A binder for this DUF86 domain-containing protein, from Archaeoglobales, faces a chemically mixed site. Its helices and loops set acidic and basic side chains among hydrophobic ones, so an antibody Fv must cover the greasy parts without stranding charges away from water or a partner.

Target sequence: MRESIKLYQHSERLKSEIMIGVRLVKALESLRDEEFDGGSKIVSEFFSALNVEVGIAYNSTKDERFREVYEIFSDVDPVEIDSTMEKLRRAMIIIANCALDAYEDLQRAGLFK

Starting Fv: VH: QVQLVETGGGLVQPGGSLRLSCEASEITLSDYTMTWVRQAPGKGLEWVSLIRRRGSIHLSDSLKGRFTVSRDNSKNTMNLEMNSLRAGDTAVYYCARTNPLLMDGMDVWGQGTTVTVSS VL: AIQLTQSPSSLSASVGDRVTITCQATHDILGELNWYQQKPGKAPKLLIYDFNKLHTGVPSRFSGSGFGTTFTFTISSLQPEDIATYFCHQAFSFPNIFGPGTKVEIK

Co-folded model of the target and the binder:
């Protein structure tokens, strides 16, 4: 029960944070020259912070899928737009499955109407 | 006004080749992600390919090996080279500007150029 | 690959009616869904991006909503100039597939 609640909370939060990453990378793609270089440094700091949140989720739940996501984000280079977007998509698929599993467990326990 | 104009359509026999061009006015194409979309007569829209601002290319899997997309910055054009054409390639071909700030929405479209593959 | 369906495939309604079109994806696309209007003989026109945001210059009678894999496009009061085919489009992954379209006509 408490483990499924933790899994749900971390998974839903991380889904939202990954979507922020998607928006930031698309905004970065629209920048040019010096603005792109500056933007890429800011987006790098976002990914660093995101992976701290993934590590917290792993430590809280011990679910190995968060360790997998941690590895996905461990070598992000935002200058590489296509590679970064693919990492975000891969991570989101994993996190969405975590959220779904937790939702179904909580639904069976009668916590969702 | 930003305009995109496609050229190079026409009648071609099966197995033939065509080269389509998309020319932009009022914008520099290499500053944007550019996309090819096609529409067979009476059918829906089909994504064909894109070229990102920074040069990476994505092409529909079913068209790999037959179609090639490229950009010529000196002419401010995007090109679609079509080889080994089949009846199923008959369509109106559109170029479009893809805007990442609009969640990759295509906010500027050309009028299209018609490709007919007929024996 | 992600597939999109649209329902209905066609509809006929009166001026002033509320019109609703549904787009369903086979996978979660995280709201990266756009809506286009195509009038006969014309290129498509972007109406809605990011599932619920109106593109500049689009009348407020158009709206979008969605959750999960199901997205809805609404015309709150159908006008004669809204006769067109409407397409959804996912931009989440390649290939960036379009829905099959919904043809809207006036009775």
């Amino acid at each position: 029960m408490r483990e499924s609640i933790k899994l749900y909370q971390h998974s839903e939060r991380l889904k939202s944070e990954i979507m922020i990453g998607v928006r930031l990378v698309k905004a970065l793609e629209s920048l040019r020259d010096e603005e792109f270089d500056g933007g890429s440094k800011i987006v790098s700091e976002f990914f660093s912070a995101l992976n701290v949140e993934v590590g917290i989720a792993y430590n809280s739940t011990k679910d190995e899928r968060f360790r997998e996501v941690y590895e996905i984000f461990s070598d992000v280079d935002p200058v590489e737009i296509d590679s970064t977007m693919e990492k975000l998509r891969r991570a989101m698929i994993i996190i969405a499955n975590c959220a779904l599993d937790a939702y179904e467990d909580l639904q069976r326990a009668g916590l969702f109407k | 006004q930003v305009q995109l104009v496609e050229t190079g359509g026409g009648l071609v026999q099966p197995g033939g080749s065509l080269r389509l061009s998309c020319e932009a006015s009022e914008i520099t194409l290499s500053d944007y992600t550019m996309t090819w979309v096609r529409q067979a007569p009476g059918k829906g829209l089909e994504w064909v390919s894109l070229i990102r601002r920074r040069g990476s290319i994505h092409l529909s899997d079913s068209l790999k090996g037959r179609f090639t997309v490229s950009r010529d910055n000196s002419k401010n054009t995007m090109n679609l080279e079509m080889n080994s054409l089949r009846a199923g390639d008959t369509a109106v071909y559109y170029c479009a500007r893809t805007n990442p700030l609009l969640m990759d929405g295509m906010d500027v479209w050309g009028q299209g150029t018609t490709v007919t593959v007929s024996s | 690959a992600i597939q999109l369906t649209q329902s209905p495939s066609s509809l006929s309604a009166s001026v002033g009616d509320r019109v609703t079109i549904t787009c369903q994806a086979t996978h979660d696309i995280l709201g990266e869904l756009n809506w286009y209007q195509q009038k006969p003989g014309k290129a498509p026109k972007l109406l809605i991006y990011d599932f619920n945001k109106l593109h500049t210059g689009v009348p407020s009678r158009f709206s979008g909503s969605g959750f999960g894999t199901t997205f809805t496009f609404t015309i709150s009061s159908l006008q004669p100039e809204d006769i067109a085919t409407y397409f959804c489009h996912q931009a989440f992954s390649f290939p960036n597939i379009f829905g099959p379209g919904t043809k809207v006509e006036i009775k």

Nothing here is measured in a lab; structures and outcomes alike are computed. Residues are numbered sequentially along each chain. Each step makes one or more swaps in the best design so far, called the reference. The first reference is the starting Fv, which has no reliable modelled position on the target.

## Step 1: light-chain 31

Q: How does light-chain Gly31Ser compare with the reference?

A: It probably matches it in predicted binding. Serine adds a small hydroxyl-bearing side chain to CDR-L1, but neither version docks convincingly, so there are no contacts to interpret. The reference stays.

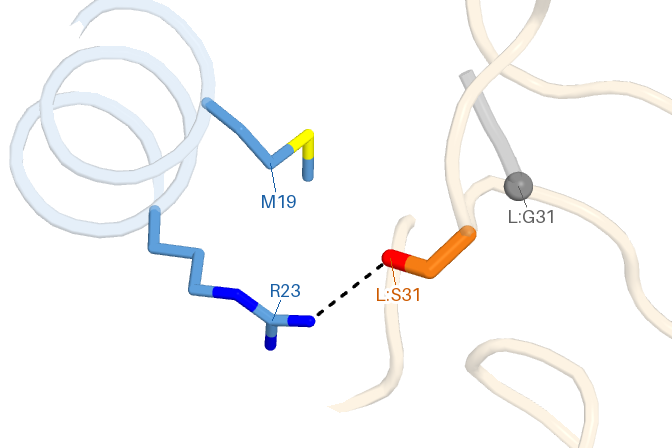
Light-chain Gly31Ser with target Met19 and Arg23; in the close-ups, old side chains are gray, new ones orange and target residues blue. Each close-up shows one of several predicted models, with close polar atoms joined by dashes; the discussion ignores those that don't recur across predictions.

## Step 2: light-chain 50

Q: True or false: light-chain Asp50Trp would outperform the reference?

A: False, a tie is predicted. The new CDR-L2 ring lies against target Arg23, as aromatic rings often do with arginine, but that brings no overall gain. Asp50 remains.

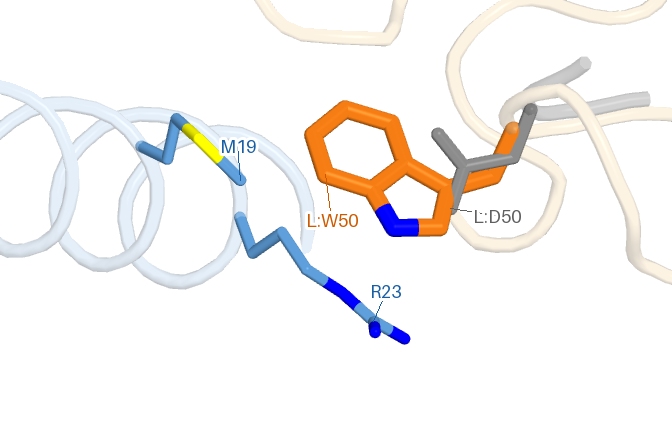
Light-chain Asp50Trp with target Met19 and Arg23.

## Step 3: light-chain 30, 31 and 92

Q: What does light-chain Leu30Phe + Gly31Ser + Phe92Trp mean for binding?

A: Enhanced binding is predicted, and this becomes the reference. A defined pose emerges. Phe30 rests on target Met92 and Ala96, while Ser31 grazes Met19 and Arg23. In CDR-L3, Trp92 covers target Arg89 and Met92 and makes a backbone hydrogen bond to Arg89.

Larger rings plausibly suit this partly hydrophobic patch. Gly31Ser made no difference alone, but the credit here cannot be divided.

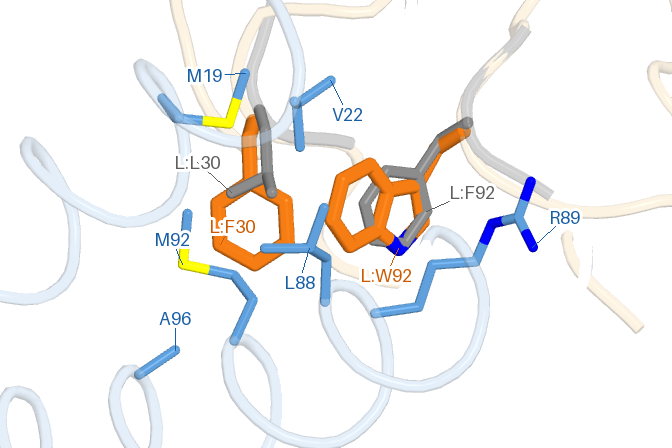
Light-chain Leu30Phe + Phe92Trp with target Met19, Val22, Arg89, Met92 and Ala96.

## Step 4: heavy-chain 33

Q: Would heavy-chain Thr33Val be preferred over the reference?

A: Yes, it is predicted to bind better, and it is carried forward. This CDR-H1 swap replaces a hydroxyl with a methyl, turning a hydrogen bond to target Glu29 into simple packing. Heavy-chain Arg52 gains contact with target Ile81, while Arg54 leaves target Phe36. A better fit of the neighbouring loop may outweigh the lost bond.

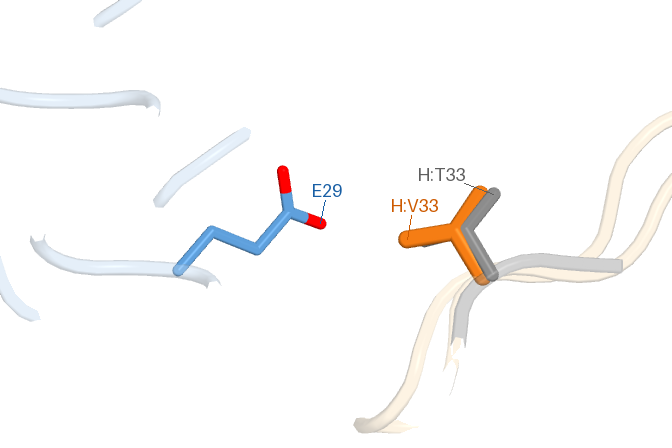
Heavy-chain Thr33Val with target Glu29.

## Step 5: heavy-chain 100 and 101

Q: How would heavy-chain Pro100Thr + Leu101Gly change engagement?

A: It weakens predicted engagement and is dropped. In CDR-H3, Pro100 sits against target Lys26 and Glu29, and Leu101 against Ala27 and Ser30. Threonine only brushes the surface, and glycine trades its position's packing for a backbone hydrogen bond with Lys26. Heavy-chain Met103 also leaves Lys26, although Asp104 moves against it. The loop probably loses both fit and stiffness.

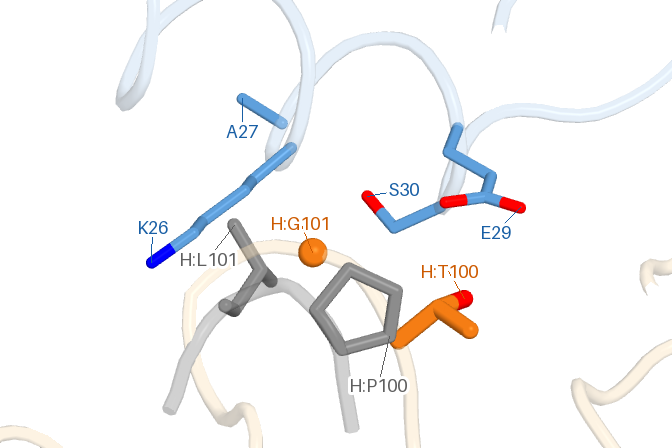
Heavy-chain Pro100Thr + Leu101Gly with target Lys26, Ala27, Glu29 and Ser30.

## Step 6: heavy-chain 58

Q: Is heavy-chain His58Lys worth making?

A: Probably not; binding is predicted to fall. His58 in CDR-H2 hydrogen-bonds to target Asp82, which lysine scarcely reaches, and heavy-chain Arg52 loses its contact with Ile81. A well-placed donor seems more useful here than a flexible positive charge, so histidine stays.

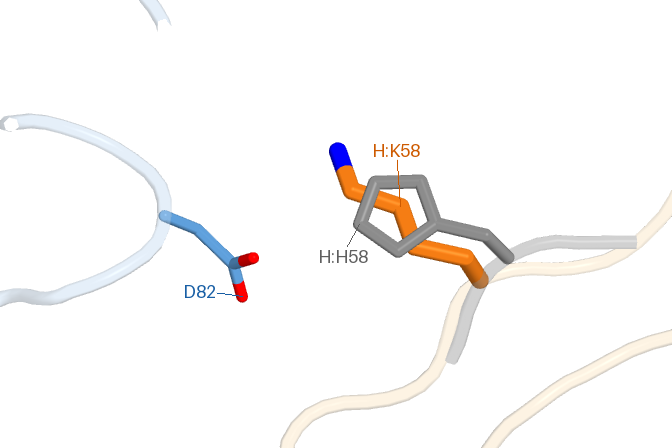
Heavy-chain His58Lys with target Asp82.

## Step 7: heavy-chain 53 and 103

Q: How does heavy-chain Arg53Tyr + Met103Glu compare with the reference?

A: It probably underperforms in predicted binding, and is set aside. Arg53 hydrogen-bonds to the backbone of target Glu29 and Leu31, whereas tyrosine leans on Arg32. Glu103 forms a salt bridge with target Lys26 in place of methionine's packing on Arg23 and Lys26. The new charge pair apparently fails to repay the losses, though either swap could be responsible.

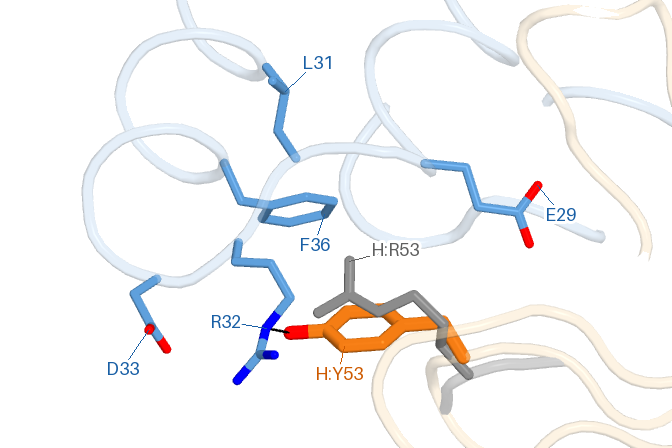
Heavy-chain Arg53Tyr with target Glu29, Leu31 and Arg32.

## Step 8: heavy-chain 54

Q: True or false: heavy-chain Arg54Gly would outperform the reference?

A: False, the two are predicted to tie. Arg54 only skims target Val79 and Glu80, and glycine makes no lasting contact. This CDR-H2 side chain appears to contribute little in the current pose. The reference is unchanged.

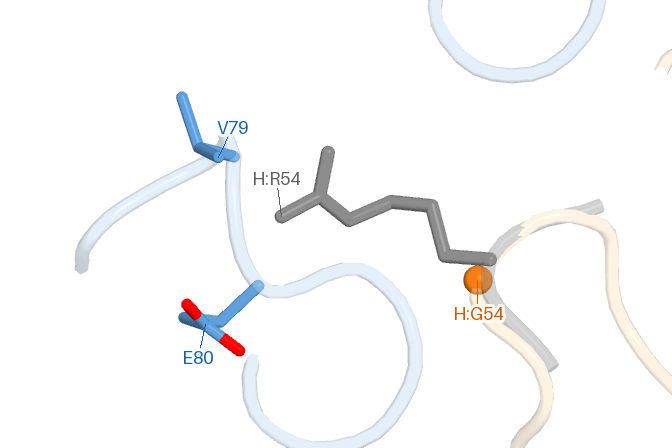
Heavy-chain Arg54Gly with target Val79 and Glu80.

## Step 9: heavy-chain 53 and 100, light-chain 30

Q: What does heavy-chain Arg53His + Pro100Tyr + light-chain Phe30Trp mean for binding?

A: Greatly reduced binding is predicted, so none is kept. His53 retains the bond to the backbone of target Glu29 but loses that to Leu31. Tyr100 spreads over Lys26, Ala27 and Ser30, hydrogen-bonding to Ser30, while heavy-chain Leu101 and Met103 lose packing on those same residues. Trp30 adds target Lys15 and Ala96 to its contacts with Met19 and Met92.

Tyrosine may be displacing its CDR-H3 neighbours, although three simultaneous swaps leave the cause open.

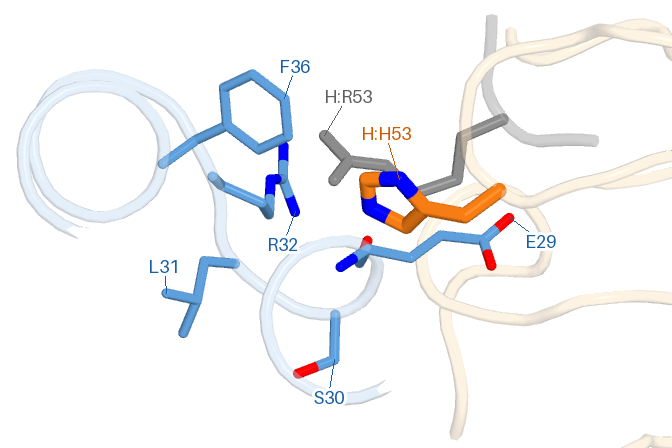
Heavy-chain Arg53His with target Glu29, Ser30, Leu31 and Arg32.

## Step 10: light-chain 32

Q: Would light-chain Glu32Met be preferred over the reference?

A: Yes, better binding is predicted, making this the new reference. Glutamate's salt bridge with target Lys26 gives way to faint methionine contacts with Val22 and Lys26, and heavy-chain Asp104 now packs against Lys26. With Asp104 available to partner the lysine, a second acid near hydrophobic Val22 may cost more in lost hydration than it returns.

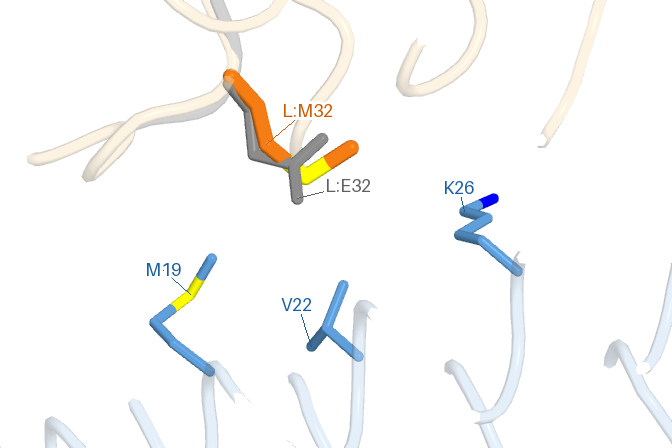
Light-chain Glu32Met with target Met19, Val22 and Lys26.

## Step 11: heavy-chain 32, light-chain 30

Q: How would heavy-chain Tyr32Phe + light-chain Phe30Ile change engagement?

A: Predicted engagement is about the same, and the reference stands. Heavy-chain position 32 loses a marginal contact with target Arg32. Ile30 keeps target Met92 but gives up Met19, while light-chain Trp92 picks up Val22. These changes may offset each other, and they suggest that position 30 need not be aromatic.

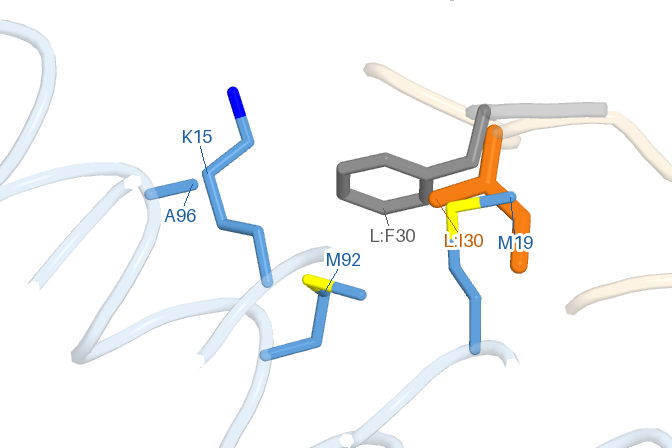
Light-chain Phe30Ile with target Met19 and Met92.

## Step 12: heavy-chain 52, light-chain 32

Q: Is heavy-chain Arg52Gly + light-chain Met32Glu worth making?

A: Probably not; predicted binding falls steeply, and both are discarded. Despite lying near target Lys26 and Arg89, Arg52 forms salt bridges with Glu29 and Asp82 and packs against Ile81 and Asp82. The variant no longer settles into a reliable pose. Losing this link between two target segments probably matters, but Met32Glu also undoes the previous gain.

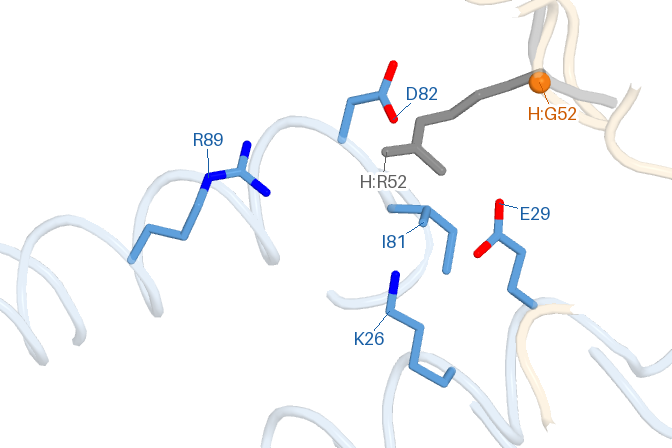
Heavy-chain Arg52Gly with target Lys26, Glu29, Ile81, Asp82 and Arg89.

## Step 13: heavy-chain 104, acidic

Q: How does heavy-chain Asp104Glu compare with the reference?

A: It probably underperforms in predicted binding, so aspartate stays. Both acids pack against target Lys26, form a salt bridge with it and sit near the like charge of Glu29. These contacts do not explain the drop; the extra methylene may simply fit less comfortably.

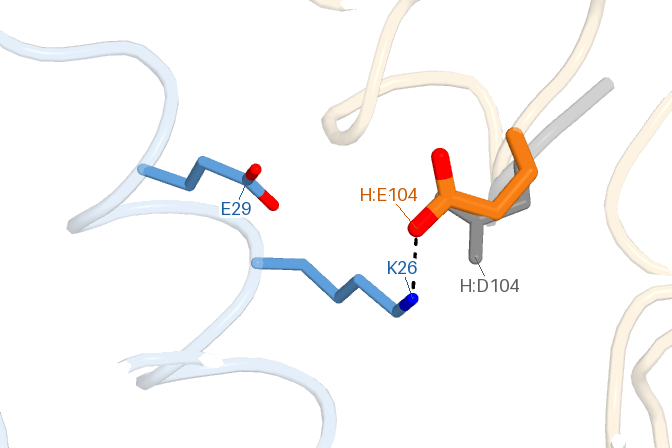
Heavy-chain Asp104Glu with target Lys26 and Glu29.

## Step 14: heavy-chain 104, aromatic

Q: True or false: heavy-chain Asp104Tyr would outperform the reference?

A: False, it is predicted to do far worse and is not kept. Tyrosine still lies against target Lys26 and hydrogen-bonds to Glu29, but the salt bridge disappears, as does heavy-chain Met103's contact with Arg23. Together with the glutamate result, this suggests that both charge and short length matter here.

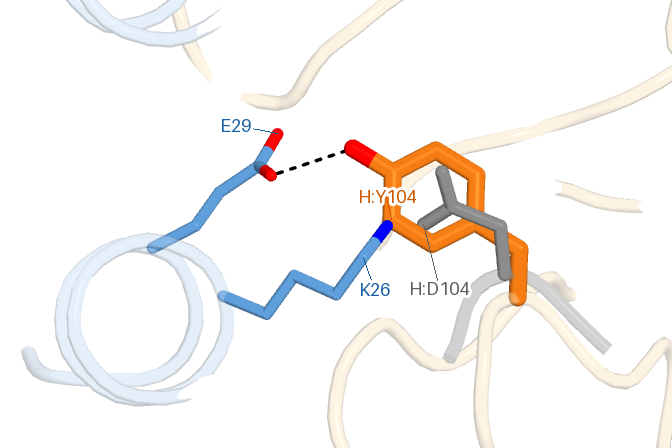
Heavy-chain Asp104Tyr with target Lys26 and Glu29.

## Step 15: heavy-chain 56, light-chain 29

Q: What does heavy-chain Ser56Glu + light-chain Ile29Val mean for binding?

A: Enhanced binding is predicted, and both join the reference. Glu56 replaces serine's hydrogen bond to target Asp82 with packing and approaches Glu80, another acid. Neither residue at light-chain 29 holds a steady target contact. The direct contacts hardly explain the gain, but light-chain Trp92 now meets target Val22 and Phe94 meets Arg89. A subtle reseating is plausible, with neither swap isolated as its cause.

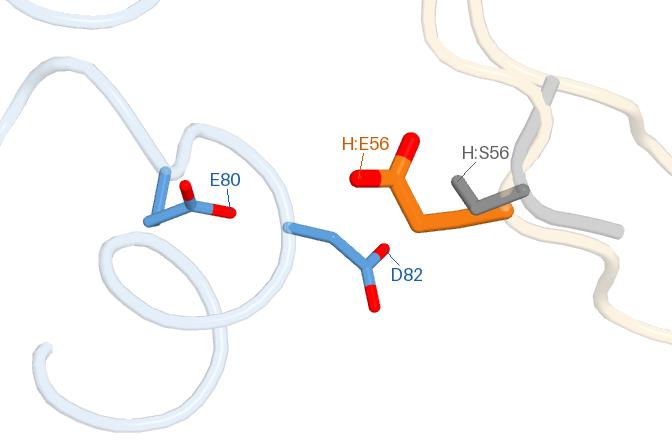
Heavy-chain Ser56Glu with target Glu80 and Asp82.

## Step 16: light-chain 29 and 30

Q: Would light-chain Val29Ile + Phe30Leu be preferred over the reference?

A: No, the reference is predicted to bind better and is retained. Position 29 still has no steady contact, and Leu30 keeps target Met92 but loses Met19. Light-chain Ser31 loses its hydrogen bond to Arg23, Phe94 leaves Arg89, and heavy-chain Arg54 loses a salt bridge with Glu80. Since Ile30 also lost Met19 in a variant that tied, these wider shifts may matter more.

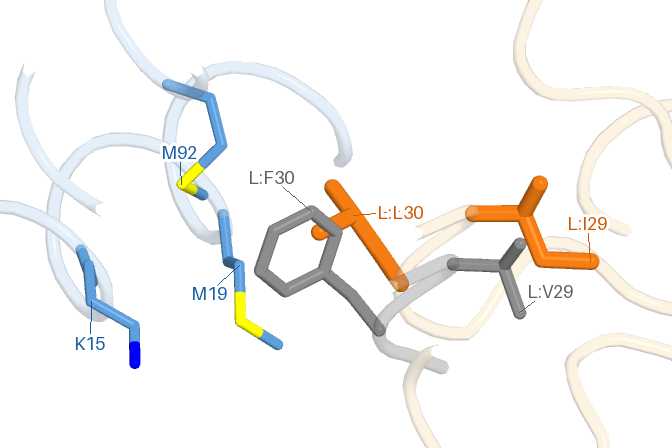
Light-chain Val29Ile + Phe30Leu with target Lys15, Met19 and Met92.

## Step 17: heavy-chain 100

Q: How would heavy-chain Pro100Trp change engagement?

A: It sharply weakens predicted engagement, so proline stays. Proline's packing on target Lys26 and Glu29 gives way to a complex with no dependable pose. Tryptophan is probably too bulky. The earlier variants with threonine and tyrosine also lost ground, so proline's hold on the loop backbone may count as well.

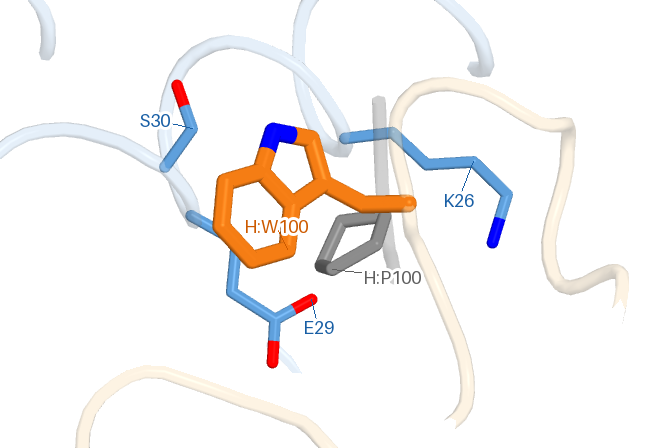
Heavy-chain Pro100Trp with target Lys26, Glu29 and Ser30.

## Step 18: heavy-chain 52 and 101

Q: Is heavy-chain Arg52Pro + Leu101Asn worth making?

A: Probably not; binding is predicted to fall, and the reference holds. Proline still touches target Asp82 but cannot form arginine's salt bridges with Glu29 and Asp82. Asn101 exchanges packing on Ser30 for a hydrogen bond. Heavy-chain Arg54 and Glu56 also lose contacts around Glu80 and Asp82, suggesting a loosened CDR-H2, though the swaps' effects cannot be separated.

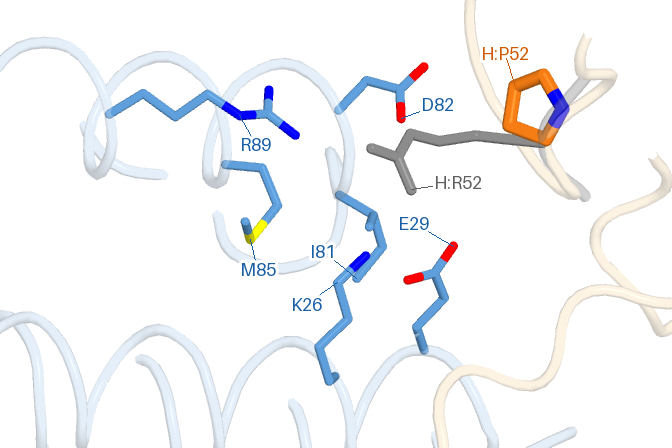
Heavy-chain Arg52Pro with target Lys26, Glu29, Asp82 and Arg89.

## What the target asks of a binder

The best design comes from step 15. It carries heavy-chain Thr33Val + Ser56Glu and light-chain Ile29Val + Leu30Phe + Gly31Ser + Glu32Met + Phe92Trp. It is predicted to bind far better than the starting Fv, with a confidently modelled interface.

Final Fv: VH: QVQLVETGGGLVQPGGSLRLSCEASEITLSDYVMTWVRQAPGKGLEWVSLIRRRGEIHLSDSLKGRFTVSRDNSKNTMNLEMNSLRAGDTAVYYCARTNPLLMDGMDVWGQGTTVTVSS VL: AIQLTQSPSSLSASVGDRVTITCQATHDVFSMLNWYQQKPGKAPKLLIYDFNKLHTGVPSRFSGSGFGTTFTFTISSLQPEDIATYFCHQAWSFPNIFGPGTKVEIK

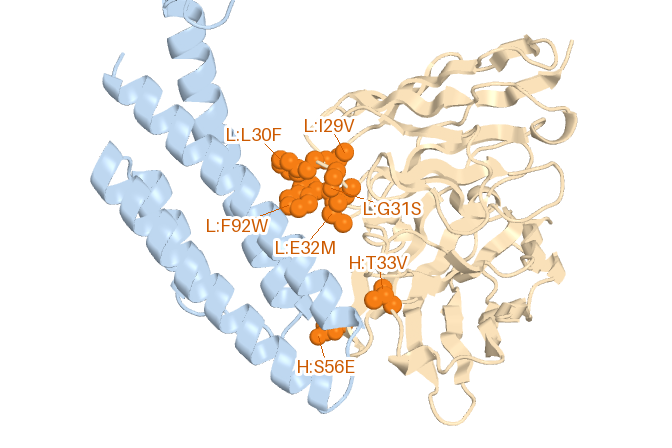
The whole final complex, with the target pale blue, the binder pale orange and side chains that differ from the start as orange spheres.

On the light chain, the predictions favor hydrophobic cover for target Met19, Val22, Met92 and the side chain of Arg89, supplied by Phe30, Trp92 and Phe94. They prefer methionine to glutamate at light-chain 32. Ser31 and Asp50 provide polar partners for target Arg23.

On the heavy chain, they favor valine at 33, compact Pro100 against target Lys26 and Glu29, nonpolar Leu101 and Met103 alongside, and short, acidic Asp104 paired with Lys26. In CDR-H2, they favor Arg52 bridging target Glu29 and Asp82, Arg53 bonding to the backbone of Glu29 and Leu31, and His58 bonding to Asp82. Support for positions 52, 53, 101 and 103 comes only from combined swaps.

The predictions argue against large rings at heavy-chain 100 and 104, and against giving up the CDR-H2 bonds from positions 52, 53 and 58. They also discourage adding salt bridges for their own sake, since at this site a polar contact appears to help only when the surrounding loops still fit.